# Mutations of a minibinder against a Maritimibacter putative transcriptional regulator

The binder covered a mostly helical surface of a putative transcriptional regulator from Maritimibacter, where methionine, leucine, alanine and threonine side chains lay among several arginines and a histidine.

Target sequence: MDHAGKVAGNITRDLFDAAEIGADWTNRLVDCLCQFLNYAMPLVTPPEAPDARLAAAMAMARDRLDDPDLRLNDLAQAAGISARNLNALFAHTGQTPMRWLMNERLAAVARDLADDSAATGTPRQISNIAEARGFRDPAHLSTAFRLRFGMSPREYRAQRQARCQHPQDFPRTGP

Starting 78-residue minibinder: SEEENDRLLELAMAAFKAEGVSKERLMDAFYQAMYEAEEEGADLSAEERMARVYAKLMGKPPRSKKELMEFLLEAEER

This is the structural model for those sequences.
């Protein structure tokens, strides 16, 4: 067999290998697209009036989480509508505006605590984190955080710190 | 104190769960009580705040501090 026949045989085998890889890739791509579509559908399809007004209220609130006096009227003002109409818009999200705001603050506190648990320095005091995220009273943060996460902010930070450090000393020896 | 607040909260979570109150309803009652106290300028103790939460969830205030504490402690036994 000369050089030309050897090359032709190699090309044929490469095509089969590519087809096999292509089919596996196709299945993986379909799975990824299905997951992406399930995750991204609300973002791509504008909700029936996700209303630029609702988005404006949410954006303003996220930018001012540090303001302990932020209330329903402020969100409504940012949306350019009445508080009653804002409540109606929020009903489609499954949350009241004030519950949503508290959950945003608590999520921000959880991120701050996770950042501290990964750092090697002295962690921030809980009272300082509370103030930075719009909690006038650290006791309110502690109560709301425990209600949401089932543990105190200190416990949450300690738990995240323990997760970052791998438990060692898994002796393989039994008795 | 912080420890007293935490203990009252743990008692409340257990007591209201036994009454069939969802975690979401309990959270809303606490958040609303906190916001109302701030608007009033009221400096409520943990027990006073808990009495307001009780009223929101049970439809009426506790008749006394003793009734409130008995309610909170009842679920702890089981």
């Amino acid at each position: 067999m000369d050089h030309a026949g050897k090359v032709a045989g190699n090309i044929t085998r490469d095509l089969f290998d590519a087809a096999e890889i292509g089919a596996d890739w196709t299945n993986r791509l379909v799975d990824c697209l299905c997951q992406f579509l399930n995750y991204a559908m609300p973002l791509v399809t504008p909700p029936e009036a996700p209303d630029a007004r609702l988005a404006a209220a949410m954006a303003m609130a996220r930018d001012r989480l540090d303001d302990p006096d932020l209330r329903l009227n402020d969100l409504a003002q940012a949306a350019g509508i009445s508080a009653r109409n804002l409540n109606a818009l929020f009903a489609h999200t499954g949350q009241t505006p004030m519950r949503w705001l508290m959950n945003e603050r608590l999520a921000a506190v959880a991120r701050d605590l996770a950042d501290d648990s990964a750092a090697t320095g002295t962690p921030r005091q809980i009272s300082n984190i509370a103030e930075a995220r719009g909690f006038r009273d650290p006791a309110h943060l502690s109560t709301a955080f425990r209600l949401r996460f089932g543990m105190s902010p200190r416990e949450y930070r300690a738990q995240r710190q323990a997760r970052c450090q791998h438990p060692q000393d898994f002796p393989r020896t039994g008795p | 104190s912080e420890e007293e607040n935490d203990r009252l909260l743990e008692l409340a979570m257990a007591a209201f769960k036994a009454e069939g109150v969802s975690k979401e309803r309990l959270m809303d009652a606490f958040y609303q009580a906190m916001y109302e106290a701030e608007e009033e300028g009221a400096d409520l103790s943990a027990e006073e705040r808990m009495a307001r939460v009780y009223a929101k969830l049970m439809g009426k205030p506790p008749r006394s501090k003793k009734e409130l504490m008995e309610f909170l402690l009842e679920a702890e036994e089981r």

The binder's first helix lay against target Thr143, Arg146, Leu147 and Arg154. Its second spanned target Met98, Arg99, Met102 and the stretch from His140 to Arg148, and its third reached His140. All structures and binding effects described here were computed rather than measured. Each variant was made from the running best, initially the starting design.

## E38Q

E38Q removed the charge of Glu38 in binder helix 2, which hydrogen-bonded to and rested against target His140. The prediction left the binder about as potent at binding as the running best, and the mutation was not kept. Gln38 instead hydrogen-bonded to the backbone of target Pro68 and engaged target Arg136 through packing and a backbone hydrogen bond. These contacts may have offset those lost.

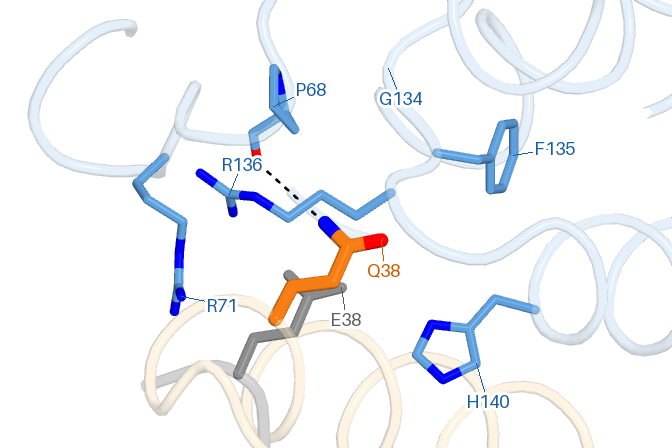
E38Q, with the old side chain in gray, the new one in orange, and target residues including Pro68, Arg136 and His140 in blue. Throughout, dashed lines are the polar contacts of just the one model drawn; the text follows the consensus of the predictions, so the two can differ.

## E10K

E10K reversed the charge of Glu10 in binder helix 1, a salt-bridge partner of target Arg146. The variant's predicted affinity sank below the running best. Lys10 lay against Arg146, probably turning an attraction into a repulsion.

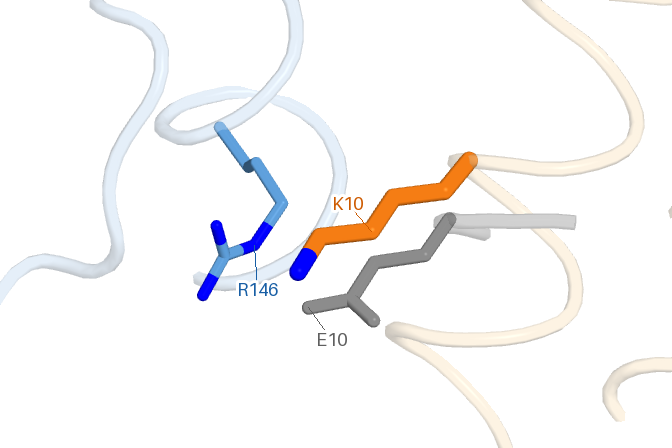
E10K beside target Arg146.

## E2Q

E2Q replaced Glu2 in binder helix 1, which formed a salt bridge with target Arg154. In silico, the mutation sharply lowered affinity. The variant could not be placed reliably on the target, so its contacts were unknown. Because glutamine is close to glutamate in size, the missing charge was a plausible cause.

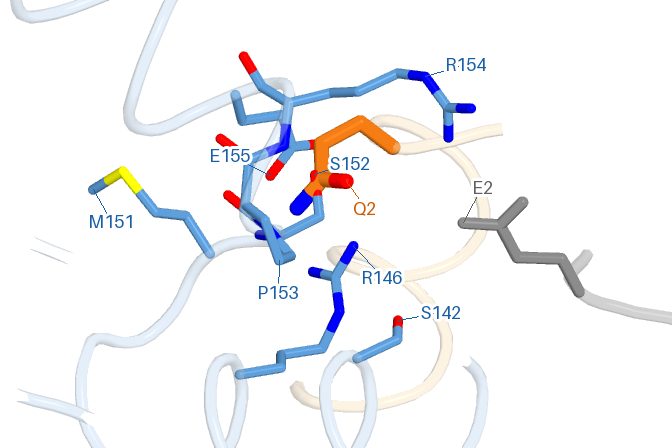
E2Q laid onto the earlier design's pose, near target Ser142, Arg146 and Arg154.

## E2K

E2K put a positive charge in place of the same binder glutamate, opposite target Arg154. Given this mutation, binding was expected to be greatly diminished. Again no dependable binding arrangement emerged. Repulsion may have contributed, although E2Q suggested that losing the acid was enough.

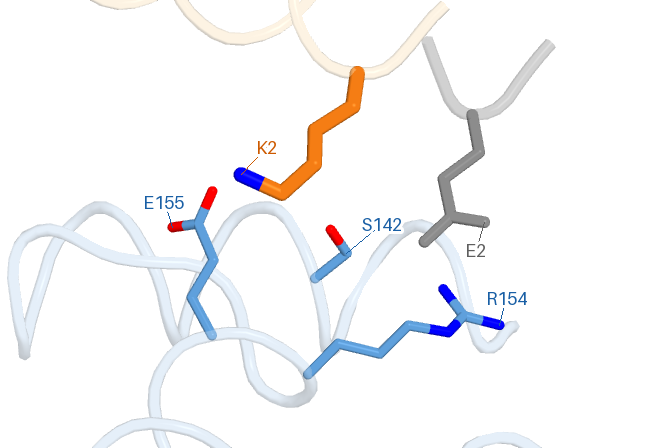
E2K laid onto the earlier design's pose, near target Ser142, Arg154 and Glu155.

## Y35F

Y35F removed the hydroxyl from Tyr35 in binder helix 2, which rested on target Met98. The mutation was a predicted gain for binding and was carried forward. Phe35 contacted target Met98, Leu101 and Met102, and binder Gln32 also reached Met98. The less polar ring probably suited this hydrophobic patch better. The salt bridge from binder Glu2 to target Arg154 was absent in this model, so that contact alone may not explain the sensitivity of position 2.

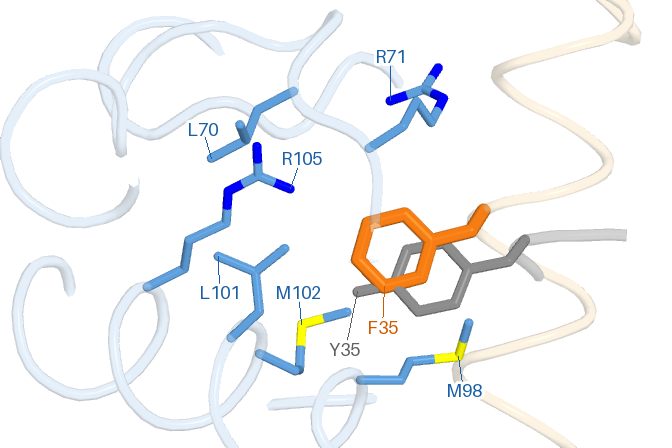
Y35F with target Met98, Leu101 and Met102.

## E38G

E38G removed the side chain of binder Glu38, which still lay against target His140 and hydrogen-bonded to it. Relative to the running best, computed affinity was much lower. No trustworthy placement on the target was found. Glycine may have cost both side-chain contacts and helix stability.

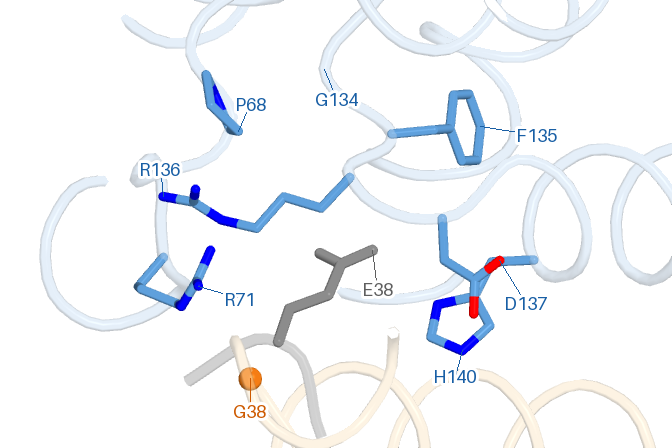
E38G laid onto the earlier design's pose, near target Arg71, Arg136 and His140.

## R49H

R49H changed Arg49 in binder helix 3, which made a hydrogen bond and a packing contact with target His140. The mutation rendered the binder more potent in predicted binding and joined Y35F in the running best. His49 kept both interactions, while binder Phe35 lost touch with target Leu101, so the contacts did not explain the gain. A compact, largely neutral side chain may have been better suited to this arginine-rich surface.

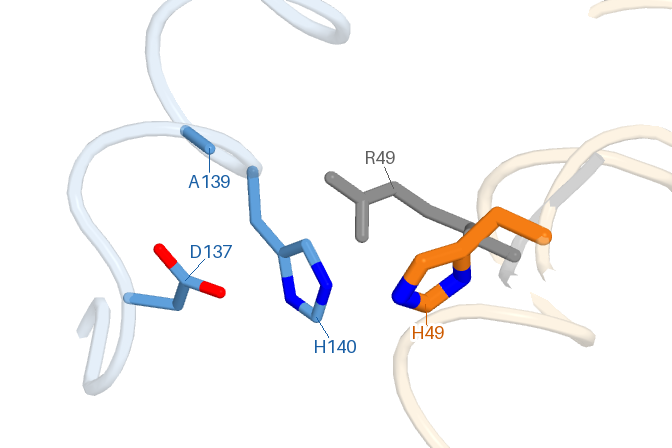
R49H with target Asp137, Ala139 and His140.

## E38G revisited

E38G was next made in the design carrying His49, where binder Glu38 retained its contacts with target His140. The variant's modelled affinity fell far below the running best. Gly38 only grazed target Arg136, binder Met27 left target Arg99, and binder Glu39 lost its salt bridge to target Arg71. Since glutamine had been tolerated earlier, the position probably needed a substantial, helix-compatible side chain more than a charge.

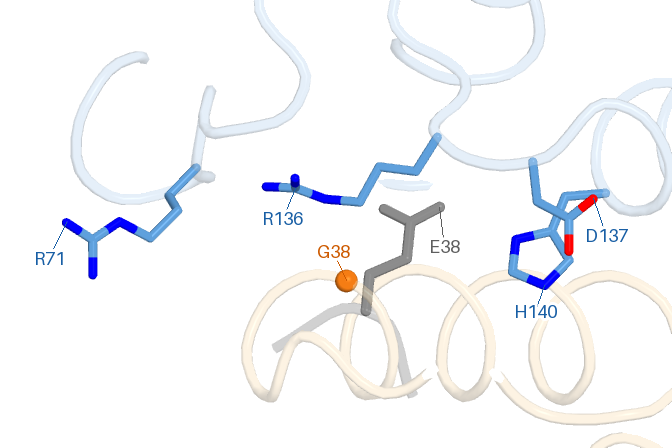
E38G with target Arg71, Arg136, Asp137 and His140.

## M27Q

M27Q introduced a polar amide at Met27 in binder helix 2, which leaned on target Arg99. In silico, affinity was essentially unaltered, and methionine stayed. Gln27 made the same contact, suggesting that it did not require a hydrophobic residue.

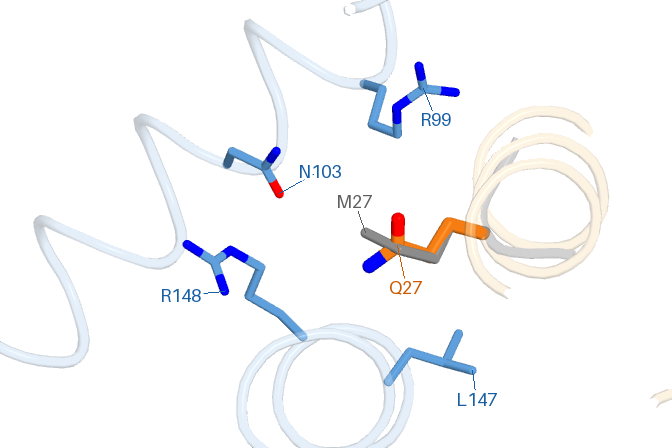
M27Q with target Arg99, Asn103, Leu147 and Arg148.

## D43K

D43K reversed the charge of Asp43, a binder loop residue with no persistent target contact. Binding was expected to remain about the same, and the mutation was not adopted. Lys43 brushed target Asp137, and binder Met34 gained contact with target Ala144. The loop position was probably too peripheral for its charge to matter much.

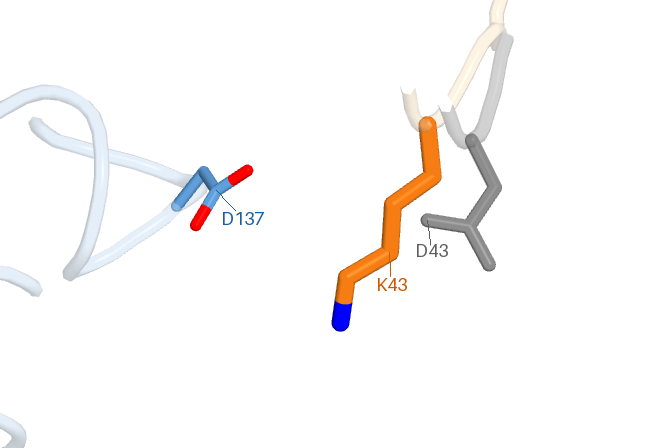
D43K near target Asp137.

## Y31S

Y31S shortened Tyr31 in binder helix 2, which sat among target Met98, Arg99, Met102 and Ala144. The mutation was a large predicted loss for binding. Ser31 reached only Met98. Binder Met34 and Phe35 also lost contact with target Thr143 and Met102, respectively, and binder Glu38 lost its hydrogen bond to target His140. The ring therefore appeared both to fill the center of the interface and to support its neighbors' contacts.

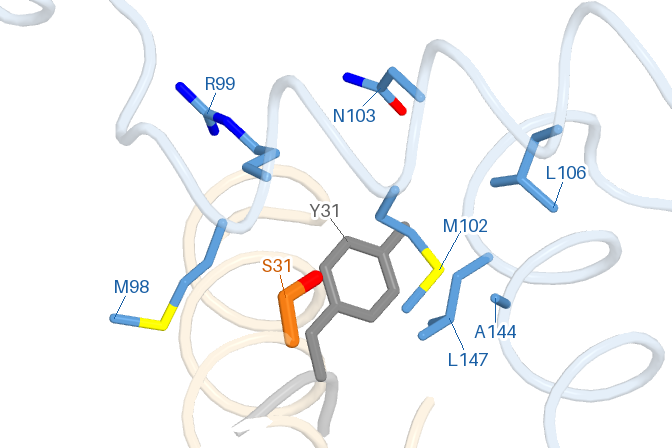
Y31S with target Met98, Arg99, Met102 and Ala144.

## F35E

F35E placed an acid at binder Phe35, which covered target Met98 and Met102. Computed affinity dropped steeply relative to the running best. Glu35 retained only Met98, while packing was lost between binder Met27 and target Arg99 and between binder Glu39 and target Arg71. A carboxylate was probably costly to shield from water on this nonpolar patch.

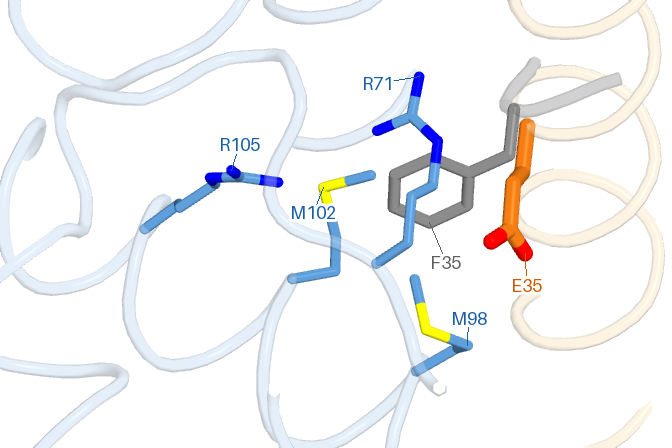
F35E with target Arg71, Met98, Met102 and Arg105.

## F35M

F35M exchanged the same binder ring, lying on target Met98 and Met102, for a flexible hydrophobic chain. The binder was predicted to become less potent at binding, though the loss was smaller than with glutamate. Met35 touched only Met98, suggesting that the ring's shape mattered along with its hydrophobicity.

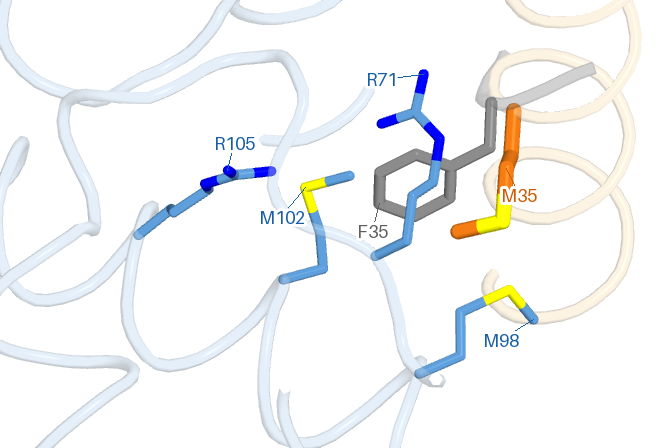
F35M with target Arg71, Met98, Met102 and Arg105.

## M27E

M27E put a negative charge at binder Met27, which rested against target Arg99. The variant's predicted affinity stayed about level with the running best, which was retained. Glu27 kept the contact and added a salt bridge to Arg99. Meanwhile, binder Lys23 moved its hydrogen bond from the backbone of target Leu147 to that of Arg148, nearing that arginine's positive charge. This repulsion may have cancelled the benefit of the new pair.

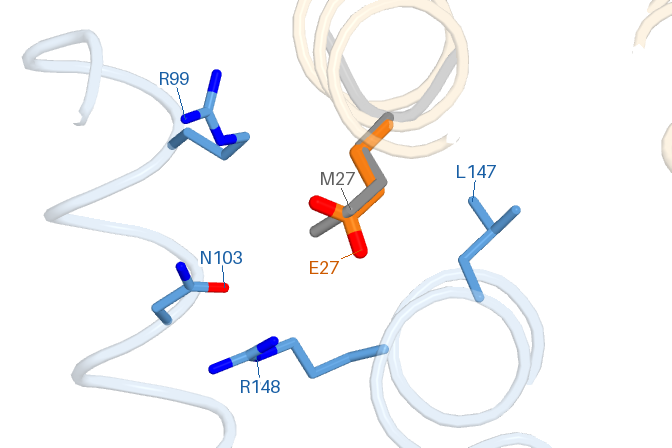
M27E with target Arg99, Asn103, Leu147 and Arg148.

## E10R

E10R replaced binder Glu10, which by then made only glancing contact with target Arg146. In silico, the mutation lowered affinity. Arg10 found no stable partner, and binder Tyr31 and Glu39 lost packing against target Met98 and Arg71, respectively. As with lysine, a positive charge near Arg146 was probably unfavorable.

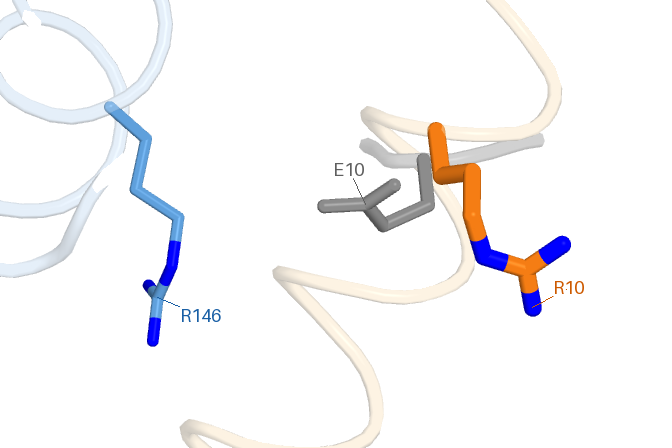
E10R near target Arg146.

## E24L

E24L substituted a hydrophobic side chain for Glu24 in binder helix 2, which lay against target Arg99. Given this mutation, binding was expected to diminish. Leu24 still touched Arg99, but binder Met27 no longer did, while binder Met34 gained target Ala144. The glutamate may have supplied useful attraction to Arg99 even without a salt bridge.

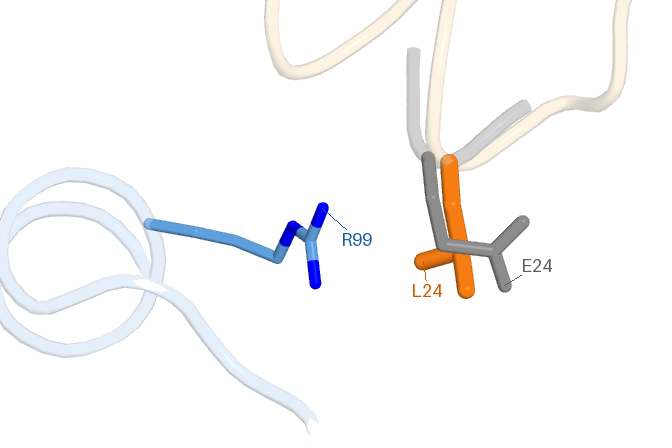
E24L beside target Arg99.

## Y31L

Y31L put a branched aliphatic residue at binder Tyr31, whose ring spanned target Met98, Arg99, Met102 and Ala144. The mutation was a large computed loss for binding. Leu31 held only Arg99 and Met102, and binder Gln32, Met34 and Phe35 lost contact with target Met98, Thr143 and Met102, respectively. Like serine, leucine apparently lacked the reach and flat surface of tyrosine.

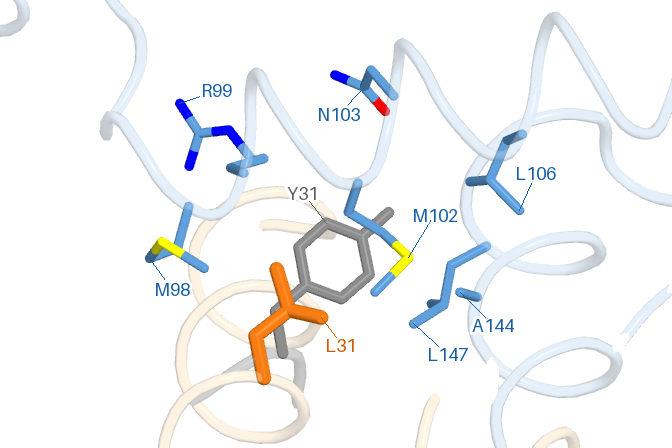
Y31L with target Met98, Arg99, Met102 and Ala144.

## The final design and the target's preferences

The best design overall carried Y35F and R49H. It was predicted to bind far better than the starting design, and its interface was modelled with confidence.

Final sequence: SEEENDRLLELAMAAFKAEGVSKERLMDAFYQAMFEAEEEGADLSAEEHMARVYAKLMGKPPRSKKELMEFLLEAEER

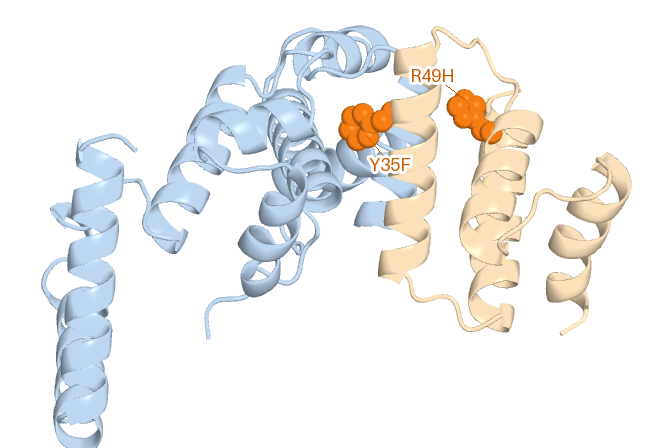
The final complex, with the target in pale blue, the binder in pale orange, and the Y35F and R49H side chains as orange spheres.

The predictions favored an aromatic center on binder helix 2, with tyrosine at 31 and phenylalanine at 35 covering target Met98 and Met102. Binder Leu9, Met13, Leu26, Phe30 and Met34 added hydrophobic contacts around target Thr143 and Leu147, but were not varied. Near target His140, histidine was preferred to arginine at binder position 49, and position 38 accepted either glutamate or glutamine.

Around this center, the predictions favored acids at binder positions 2, 10 and 24, near target Arg154, Arg146 and Arg99, respectively. The Glu2 salt bridge was present in the final model, alongside untested ones from binder Asp6, Asp28 and Glu39. Binder positions 27 and 43 tolerated the mutations tried. The predictions argued against neutralizing or reversing the charge at 2, a positive charge at 10, leucine at 24, nonaromatic replacements at 31 or 35, and glycine at 38.